# Reshaping a minibinder along the edge of a sheet

A tyrosine in one of the target's loops marks the far end of a long binding site, which follows an exposed β-strand past neighbouring helices. The target is a DUF922 domain-containing protein from Hanstruepera, possibly just one domain of it.

Target sequence: MIRILVFCIAALSFLKSDQSIPWQENYKLSWENFIGQPDPNSDAAAVTSSGITFGYRLSRVNNVIESIHVEVTAHFYPEKSWVKSNEADNHILAHEQLHFDITELYTRKLRKATSQVVVSQNANNELDAIHSRIVKELNDYQNHYDDETNYSRNHEAQAKWQKSIKEALEALKDYQ

Starting binder: MKYKVIADIDTENIEAEFEVEFETDAENIVVELDLSADKDGDDWSATLTVYVYDEDGEEVLPEFTEEQGRKQSPNFGKVY

A model of the two together, with the target as the first chain:
Amino acid sequence: MIRILVFCIAALSFLKSDQSIPWQENYKLSWENFIGQPDPNSDAAAVTSSGITFGYRLSRVNNVIESIHVEVTAHFYPEKSWVKSNEADNHILAHEQLHFDITELYTRKLRKATSQVVVSQNANNELDAIHSRIVKELNDYQNHYDDETNYSRNHEAQAKWQKSIKEALEALKDYQ
Amino acid sequence: MKYKVIADIDTENIEAEFEVEFETDAENIVVELDLSADKDGDDWSATLTVYVYDEDGEEVLPEFTEEQGRKQSPNFGKVY
């Protein structure tokens, strides 16, 4: 008897792009990464654009879901991020770096939640629901960070948040 | 034995079909198909359907399909 196994392996890849930087523990943002045009109508000193990239692969045999693969990455978007040149400093950069770290925290939460999904015929709906929930929670948490720190101006709150996020990332290191 | 693999790829904008013939005496054959998008920042999806036929034209595998895709969820943080 001949057995033929068909495995479809999809690589989600970024072909040469200046459009995104994945989060890495050993790489910190610098102002050189903020290449977007500052908005002259904004009173902000800088804007960070980051987010979760959610990649998925669902395999079906005779229209029955047999396997699920999910890849999740936190990305920073240099062309959508900017700083006014006269306002760039290390304190403001640390505030923007923590926005990116919070995105990684929720990326790890999403990796954890999706890893617990059991293959079933409702799995695609479960993944969509988990993704939507985590993205909403991320956006709410990013706003909460800015509210509590008064957009970096409260130095004590800023320091507390930096410690808290470092500890939260460590608690989820298995999902790195 | 001689086999034919047909792969149908269907996206929002493009339909494609690939056909490969090969000969093997192996009992276990792995077919690997790589899909990628070259646009960062865009959502996309694709459906891949694979058929395998023997030299008599008989389907030797049940219908296999795979949905792949990417969603991005950027947001913007400000500092003053």

The 80-residue binder pairs its last strand with that edge. Each candidate mutates the baseline, the best design so far. Mutated residues belong to the binder, and the residues they touch belong to the target. All structures and outcomes here are model predictions, with no experiment behind them.

## Aspartate in place of Pro62

Pro62, in a binder loop, rests against the target's Val61. What does a more flexible, charged residue do here?

Result: The prediction is essentially unchanged, and the baseline stays. Aspartate touches Val61 and Asn62, while contacts elsewhere are both gained and lost.

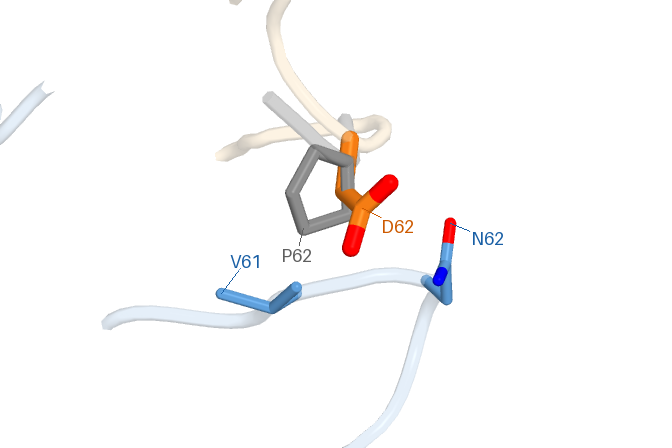
Aspartate replacing Pro62 near Val61 and Asn62, with the old side chain gray, the new one orange and target residues blue. Only one of the repeated predictions is pictured each time, with dashes for its possible hydrogen bonds; the text follows the consensus of the predictions, so the two can differ.

## Phenylalanine in place of Glu32, alanine in place of Glu63, tyrosine in place of Val79

Glu32 grazes Ile9, Glu63 hydrogen-bonds to Asn62, and Val79 nestles among Ala46, Ile92, His95 and Glu96. How do two new rings and a shortened side chain fare?

Result: This candidate comes out behind in the prediction. Phe32 packs against Phe7 and Ile9, but Ala63 drops a hydrogen bond, and Tyr79 trades His95 and Glu96 for Tyr151 and Ser152. The ring may be too large for valine's pocket, though its effect is not isolated.

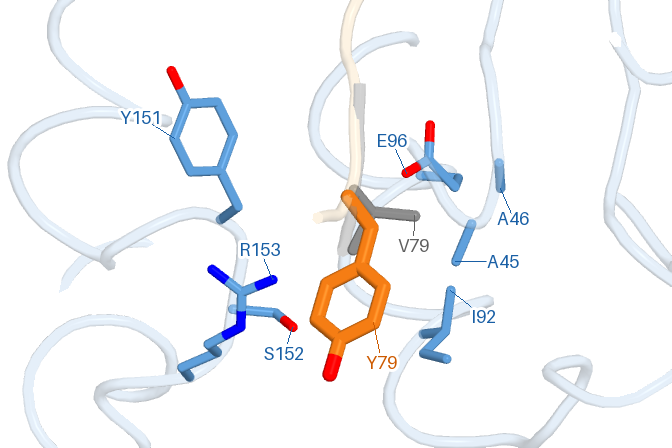
Tyrosine replacing Val79, with Ala46, Ile92, Glu96 and Tyr151.

## Isoleucine in place of Val60, asparagine in place of both Phe76 and Gly77

Val60 has no steady partner, Phe76 covers Val47 and Ser49, and Gly77 pairs with Thr48's backbone. Does a more polar strand suit the target?

Result: The modelled interaction holds level, so the baseline stays. Asn76 keeps Val47 and hydrogen-bonds to Ser49, Asn77 reaches His99 and Gln142, and Ile60 remains unengaged. Polar contacts may offset the lost ring.

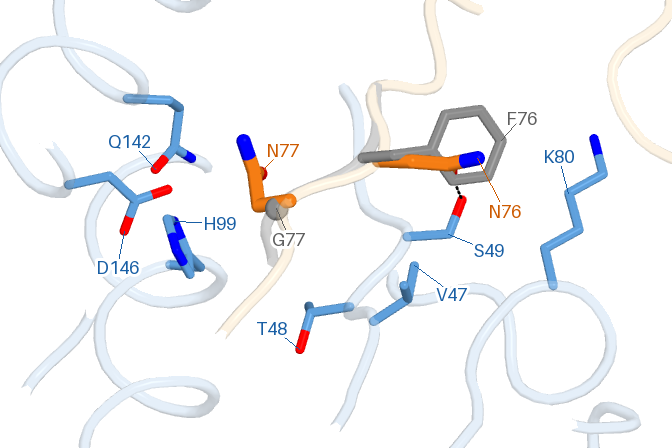
Asparagines replacing Phe76 and Gly77, near Val47, Ser49, His99 and Gln142.

## Lysine in place of Gly69, isoleucine in place of Pro74, glutamate in place of Lys78

Along the binder's last strand, Gly69 pairs with Tyr56's backbone, Pro74 touches Tyr77, and Lys78 touches Ala44. What happens when all three change?

Result: The candidate is expected to be a stronger binder and becomes the baseline. In a shifted pose, Lys69 lies against Tyr56 and forms a salt bridge with Asp128. Ile74 keeps Tyr77, while Glu78 adds Tyr151 and a backbone hydrogen bond to His95. Glycine and proline generally make poor strand residues, so replacing them may help, but the credit is shared.

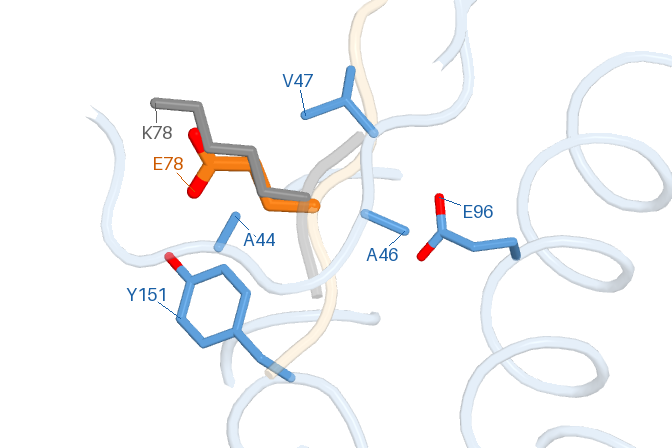
Glutamate replacing Lys78, near Ala44 and Tyr151.

## Aspartate in place of Glu63, tyrosine in place of Glu66, isoleucine in place of Glu67

Glu63 hydrogen-bonds to Asn62, Glu66 brushes Arg57 through Ser59, and Glu67 pairs with Leu58 and forms a salt bridge with Arg60. How does this stretch respond to fewer acids?

Result: The predicted effect is strongly negative. The pose moves, and although Tyr66 packs against Arg57 and Ser59, Asp63 loses the hydrogen bonds and Ile67 the salt bridge. This arginine-bearing stretch probably prefers acidic partners.

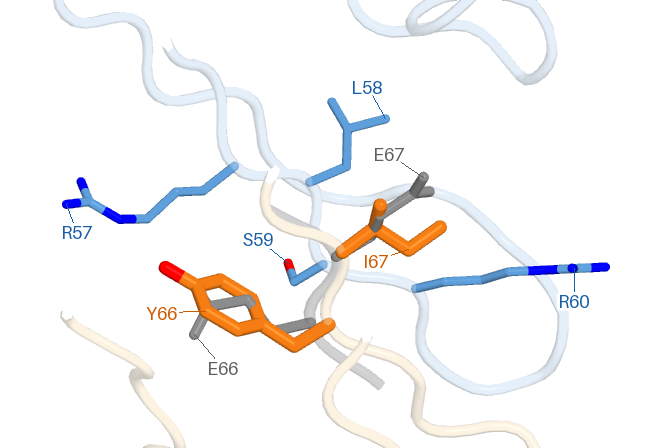
Tyrosine and isoleucine replacing Glu66 and Glu67, beside Arg57 through Arg60.

## Tyrosine in place of Asp8, valine in place of Phe64, histidine in place of Tyr80

Asp8 grazes Ile9, and Phe64 lies against Ser59. The terminal Tyr80 sits among Asp43, Ala44, Tyr151 and Arg153. What comes of rearranging the aromatics?

Result: A much weaker binder is expected. The pose shifts, Tyr8 finds no steady partner, and Val64 only skims the target. His80 keeps tyrosine's neighbours and hydrogen-bonds to Arg153. Lost packing at position 64 may contribute.

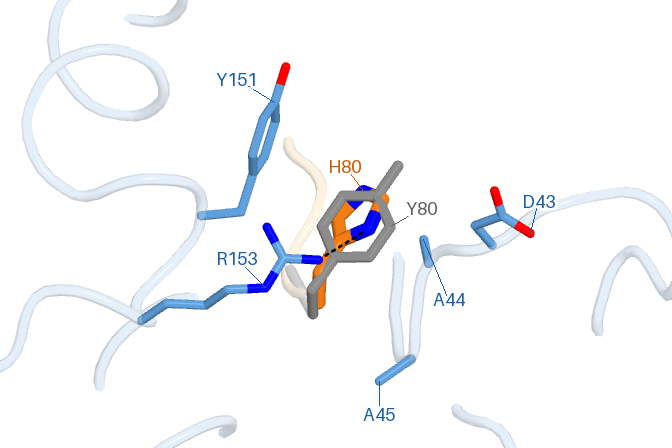
Histidine replacing Tyr80, among Asp43, Ala44, Tyr151 and Arg153.

## Tyrosine in place of Phe76

Phe76 covers the target's Val47 and Ser49. What difference does one hydroxyl make?

Result: The modelled interaction gets much weaker. Tyrosine touches the same residues in a shifted pose, so the contacts don't explain the drop. Since the smaller asparagine was tolerated in an earlier combination, length may matter more than polarity.

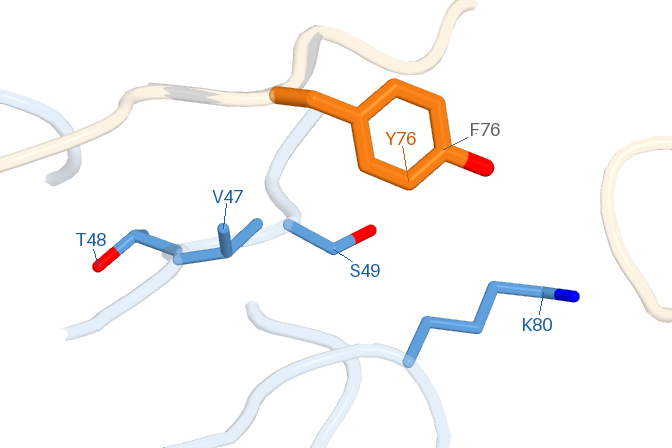
Tyrosine replacing Phe76, near Val47 and Ser49.

## Isoleucine in place of Val5, phenylalanine in place of Asp10, histidine in place of Tyr80

In the binder's first strand, Val5 has no steady partner and Asp10 grazes Ile9. Tyr80 packs into the target's loops and pairs with Tyr151's backbone. How does histidine fare in this company?

Result: The candidate falls far behind in the prediction. No reliable pose emerges, leaving no contacts to interpret. His80 has now appeared in two large setbacks, though never alone.

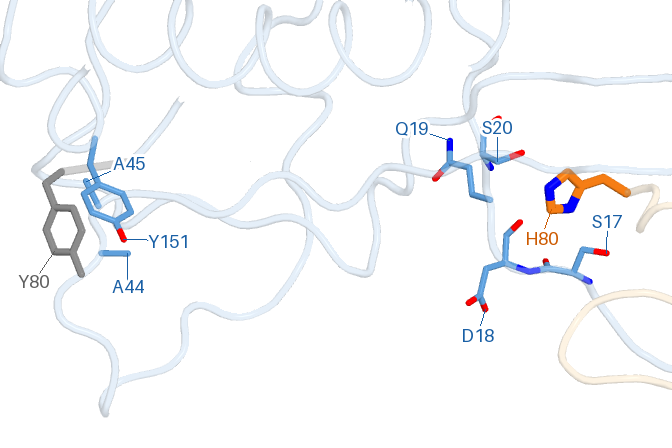
Histidine replacing Tyr80, with the variant laid onto the earlier pose near Ala44, Ala45 and Tyr151.

## Aspartate in place of Pro62, on the current baseline

Pro62 still rests against Val61. What does aspartate do now that the neighbouring strand has changed?

Result: The predicted effect is positive, and Asp62 joins the baseline. The pose shifts, and aspartate again touches Val61 and Asn62. Those contacts made no net difference before, so the benefit probably depends on the rest of the design.

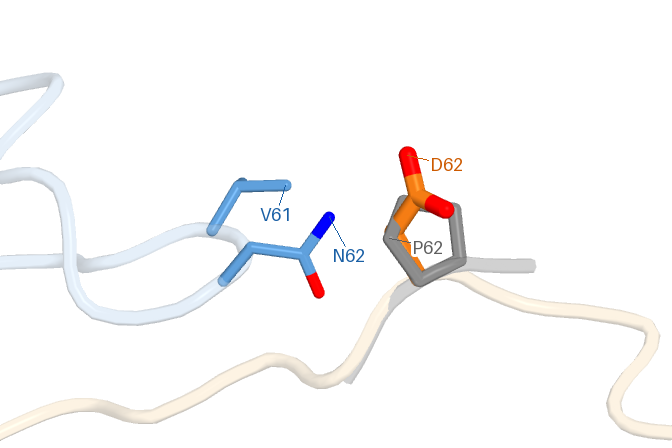
Aspartate replacing Pro62, beside Val61 and Asn62.

## Tyrosine in place of Asp10, proline in place of Ile74, serine in place of Tyr80

Asp10 now skims Leu12, Ile74 touches Tyr77, and Tyr80 occupies its site between loops. How do a restored proline and a smaller terminus fare?

Result: These mutations are expected to hurt badly. Tyr10 has no steady partner, and Pro74 keeps Tyr77. Ser80 hydrogen-bonds to Tyr151 and Arg153 but loses the ring's packing. As the pose shifts, the binder's Lys71 and Asn75 also lose packing. The missing ring and the proline are both plausible causes.

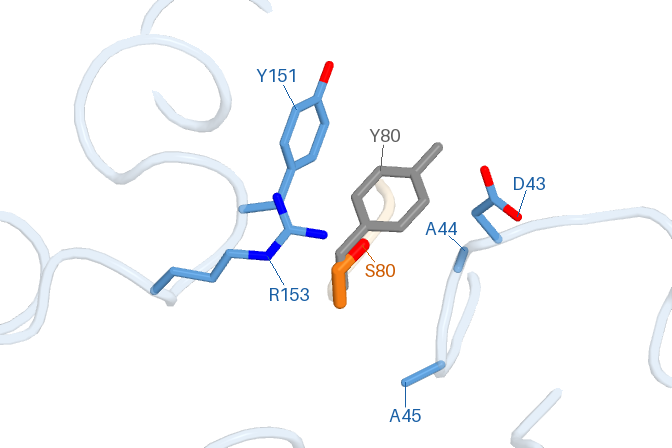
Serine replacing Tyr80, near Asp43, Ala44, Tyr151 and Arg153.

## Threonine in place of Ala26, leucine in place of both Phe64 and Gln68

Ala26, in a loop, has no steady partner. Phe64 touches Ser59, and Gln68 lies along Arg57. What do leucines do on this strand?

Result: The candidate comes out ahead in the prediction, and all three mutations carry forward. In a shifted pose, Leu64 meets Val6, Leu68 keeps Arg57, and Thr26 stays unengaged. The binder's Glu66 gains contact with Ser59, and its Glu67 with Leu58. Leucine plausibly suits both valine and arginine's hydrocarbon stem, though no mutation is isolated.

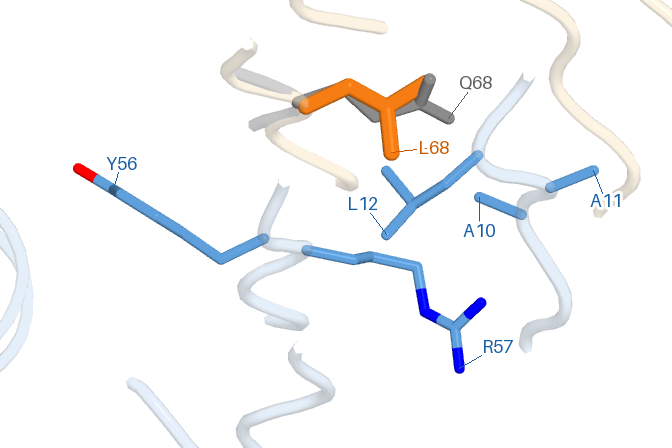
Leucine replacing Gln68, near Leu12, Tyr56 and Arg57.

## Valine in place of Glu17, phenylalanine in place of Leu68, leucine in place of Val79

Glu17 pairs with Ala11's backbone, Leu68 touches Arg57, and Val79 sits against Ala46, Ile92, His95 and Glu96. What does more hydrophobic bulk do?

Result: The modelled interaction gets far weaker. Phe68 adds Leu12, but Val17 loses the backbone pairing, Leu79 trades Glu96 for Tyr151, and the binder's Glu78 loses its contacts. Either the broken pairing or leucine's shape could be responsible.

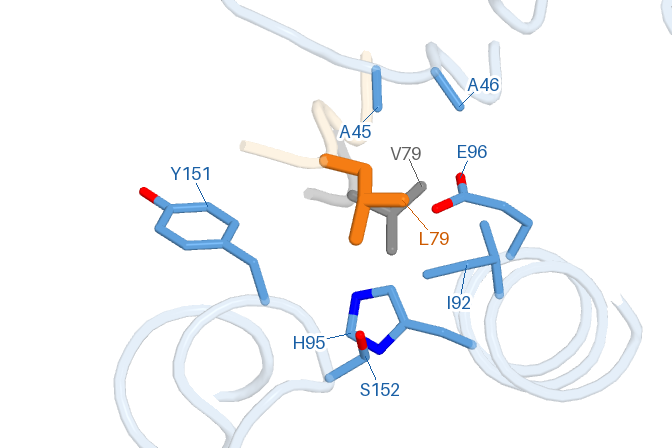
Leucine replacing Val79, among Ala46, Ile92, His95, Glu96 and Tyr151.

## Isoleucine in place of Val79

Val79 pairs with the backbone of Ala45 and Ala46 while filling its pocket. What does one extra carbon change?

Result: The prediction is about even, and valine stays. Isoleucine keeps all of valine's partners and reaches Tyr151 and Ser152. The binder's Glu78 again loses its contacts, so that loss alone is unlikely to explain the previous setback. The pocket may favor side chains that branch next to the backbone, as valine and isoleucine do.

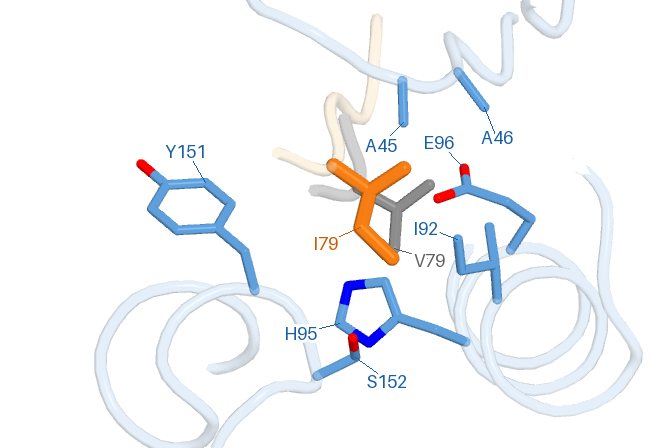
Isoleucine replacing Val79, among Ala46, Ile92, His95, Glu96 and Tyr151.

## Phenylalanine in place of Lys69

Lys69 lies against Tyr56 and forms a salt bridge with Asp128. How does a ring compare with a charge?

Result: The predicted effect is neutral, and lysine stays. Phenylalanine gives up the salt bridge but packs against Tyr56 and Leu58, while the binder's Glu67 loses Leu58 packing and a hydrogen bond to Asn124. Hydrophobic contact seems able to compensate.

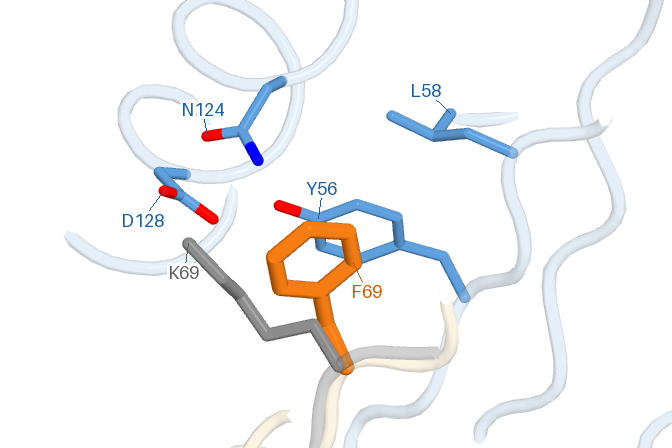
Phenylalanine replacing Lys69, near Tyr56, Leu58, Asn124 and Asp128.

## Glutamate in place of Thr24

Thr24, in the binder's second strand, only brushes Ile2. What does a charge do at this margin?

Result: The candidate is expected to be a weaker binder. Glu24 finds no steady partner. The pose shifts, the binder's Glu27 and Ile29 pair with Arg3, and its Glu67 loses Asn124. The cause is unclear and may be indirect.

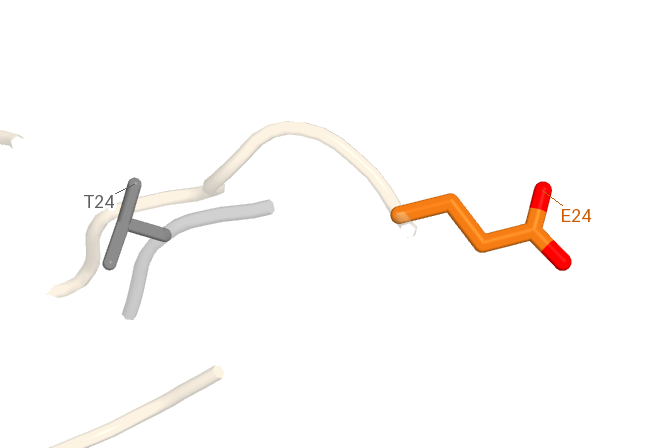
Glutamate replacing Thr24, with the old binder laid onto the new pose and no target residue close enough to draw.

## What this target wants

The best design carries Thr26, Asp62, Leu64, Leu68, Lys69, Ile74 and Glu78. It comes out far ahead of the start in the prediction, with a confidently modelled interface.

Final binder: MKYKVIADIDTENIEAEFEVEFETDTENIVVELDLSADKDGDDWSATLTVYVYDEDGEEVLDELTEELKRKQSINFGEVY

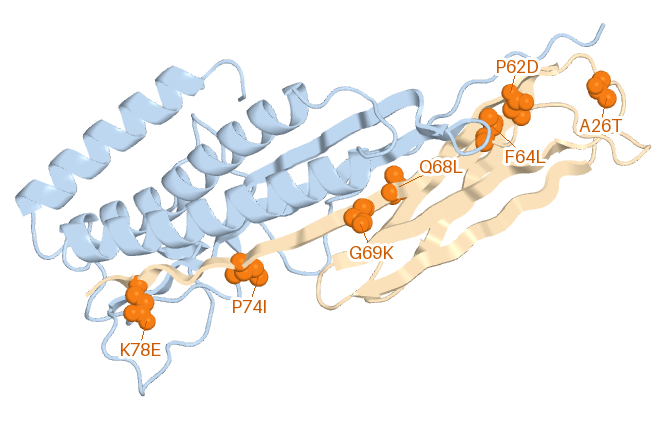
The final complex, target pale blue and binder pale orange, with changed side chains as orange spheres.

The predictions favor a long backbone pairing from binder positions 63 to 80, supported by Glu17, Glu19 and Glu21 pairing with the target's N-terminal segment. They favor glutamates at 66 and 67 facing the target's arginines, leucines at 64 and 68, and lysine or phenylalanine at 69 against the target's Tyr56. Farther along, they favor isoleucine at 74, phenylalanine at 76, valine or isoleucine at 79, and tyrosine at 80 beside the target's Tyr151.

The clearest mutations to avoid, each tried alone, are tyrosine at 76 and glutamate at 24. Evidence from combinations also argues against stripping the acids at 66 and 67, putting leucine or tyrosine at 79, and shrinking Tyr80.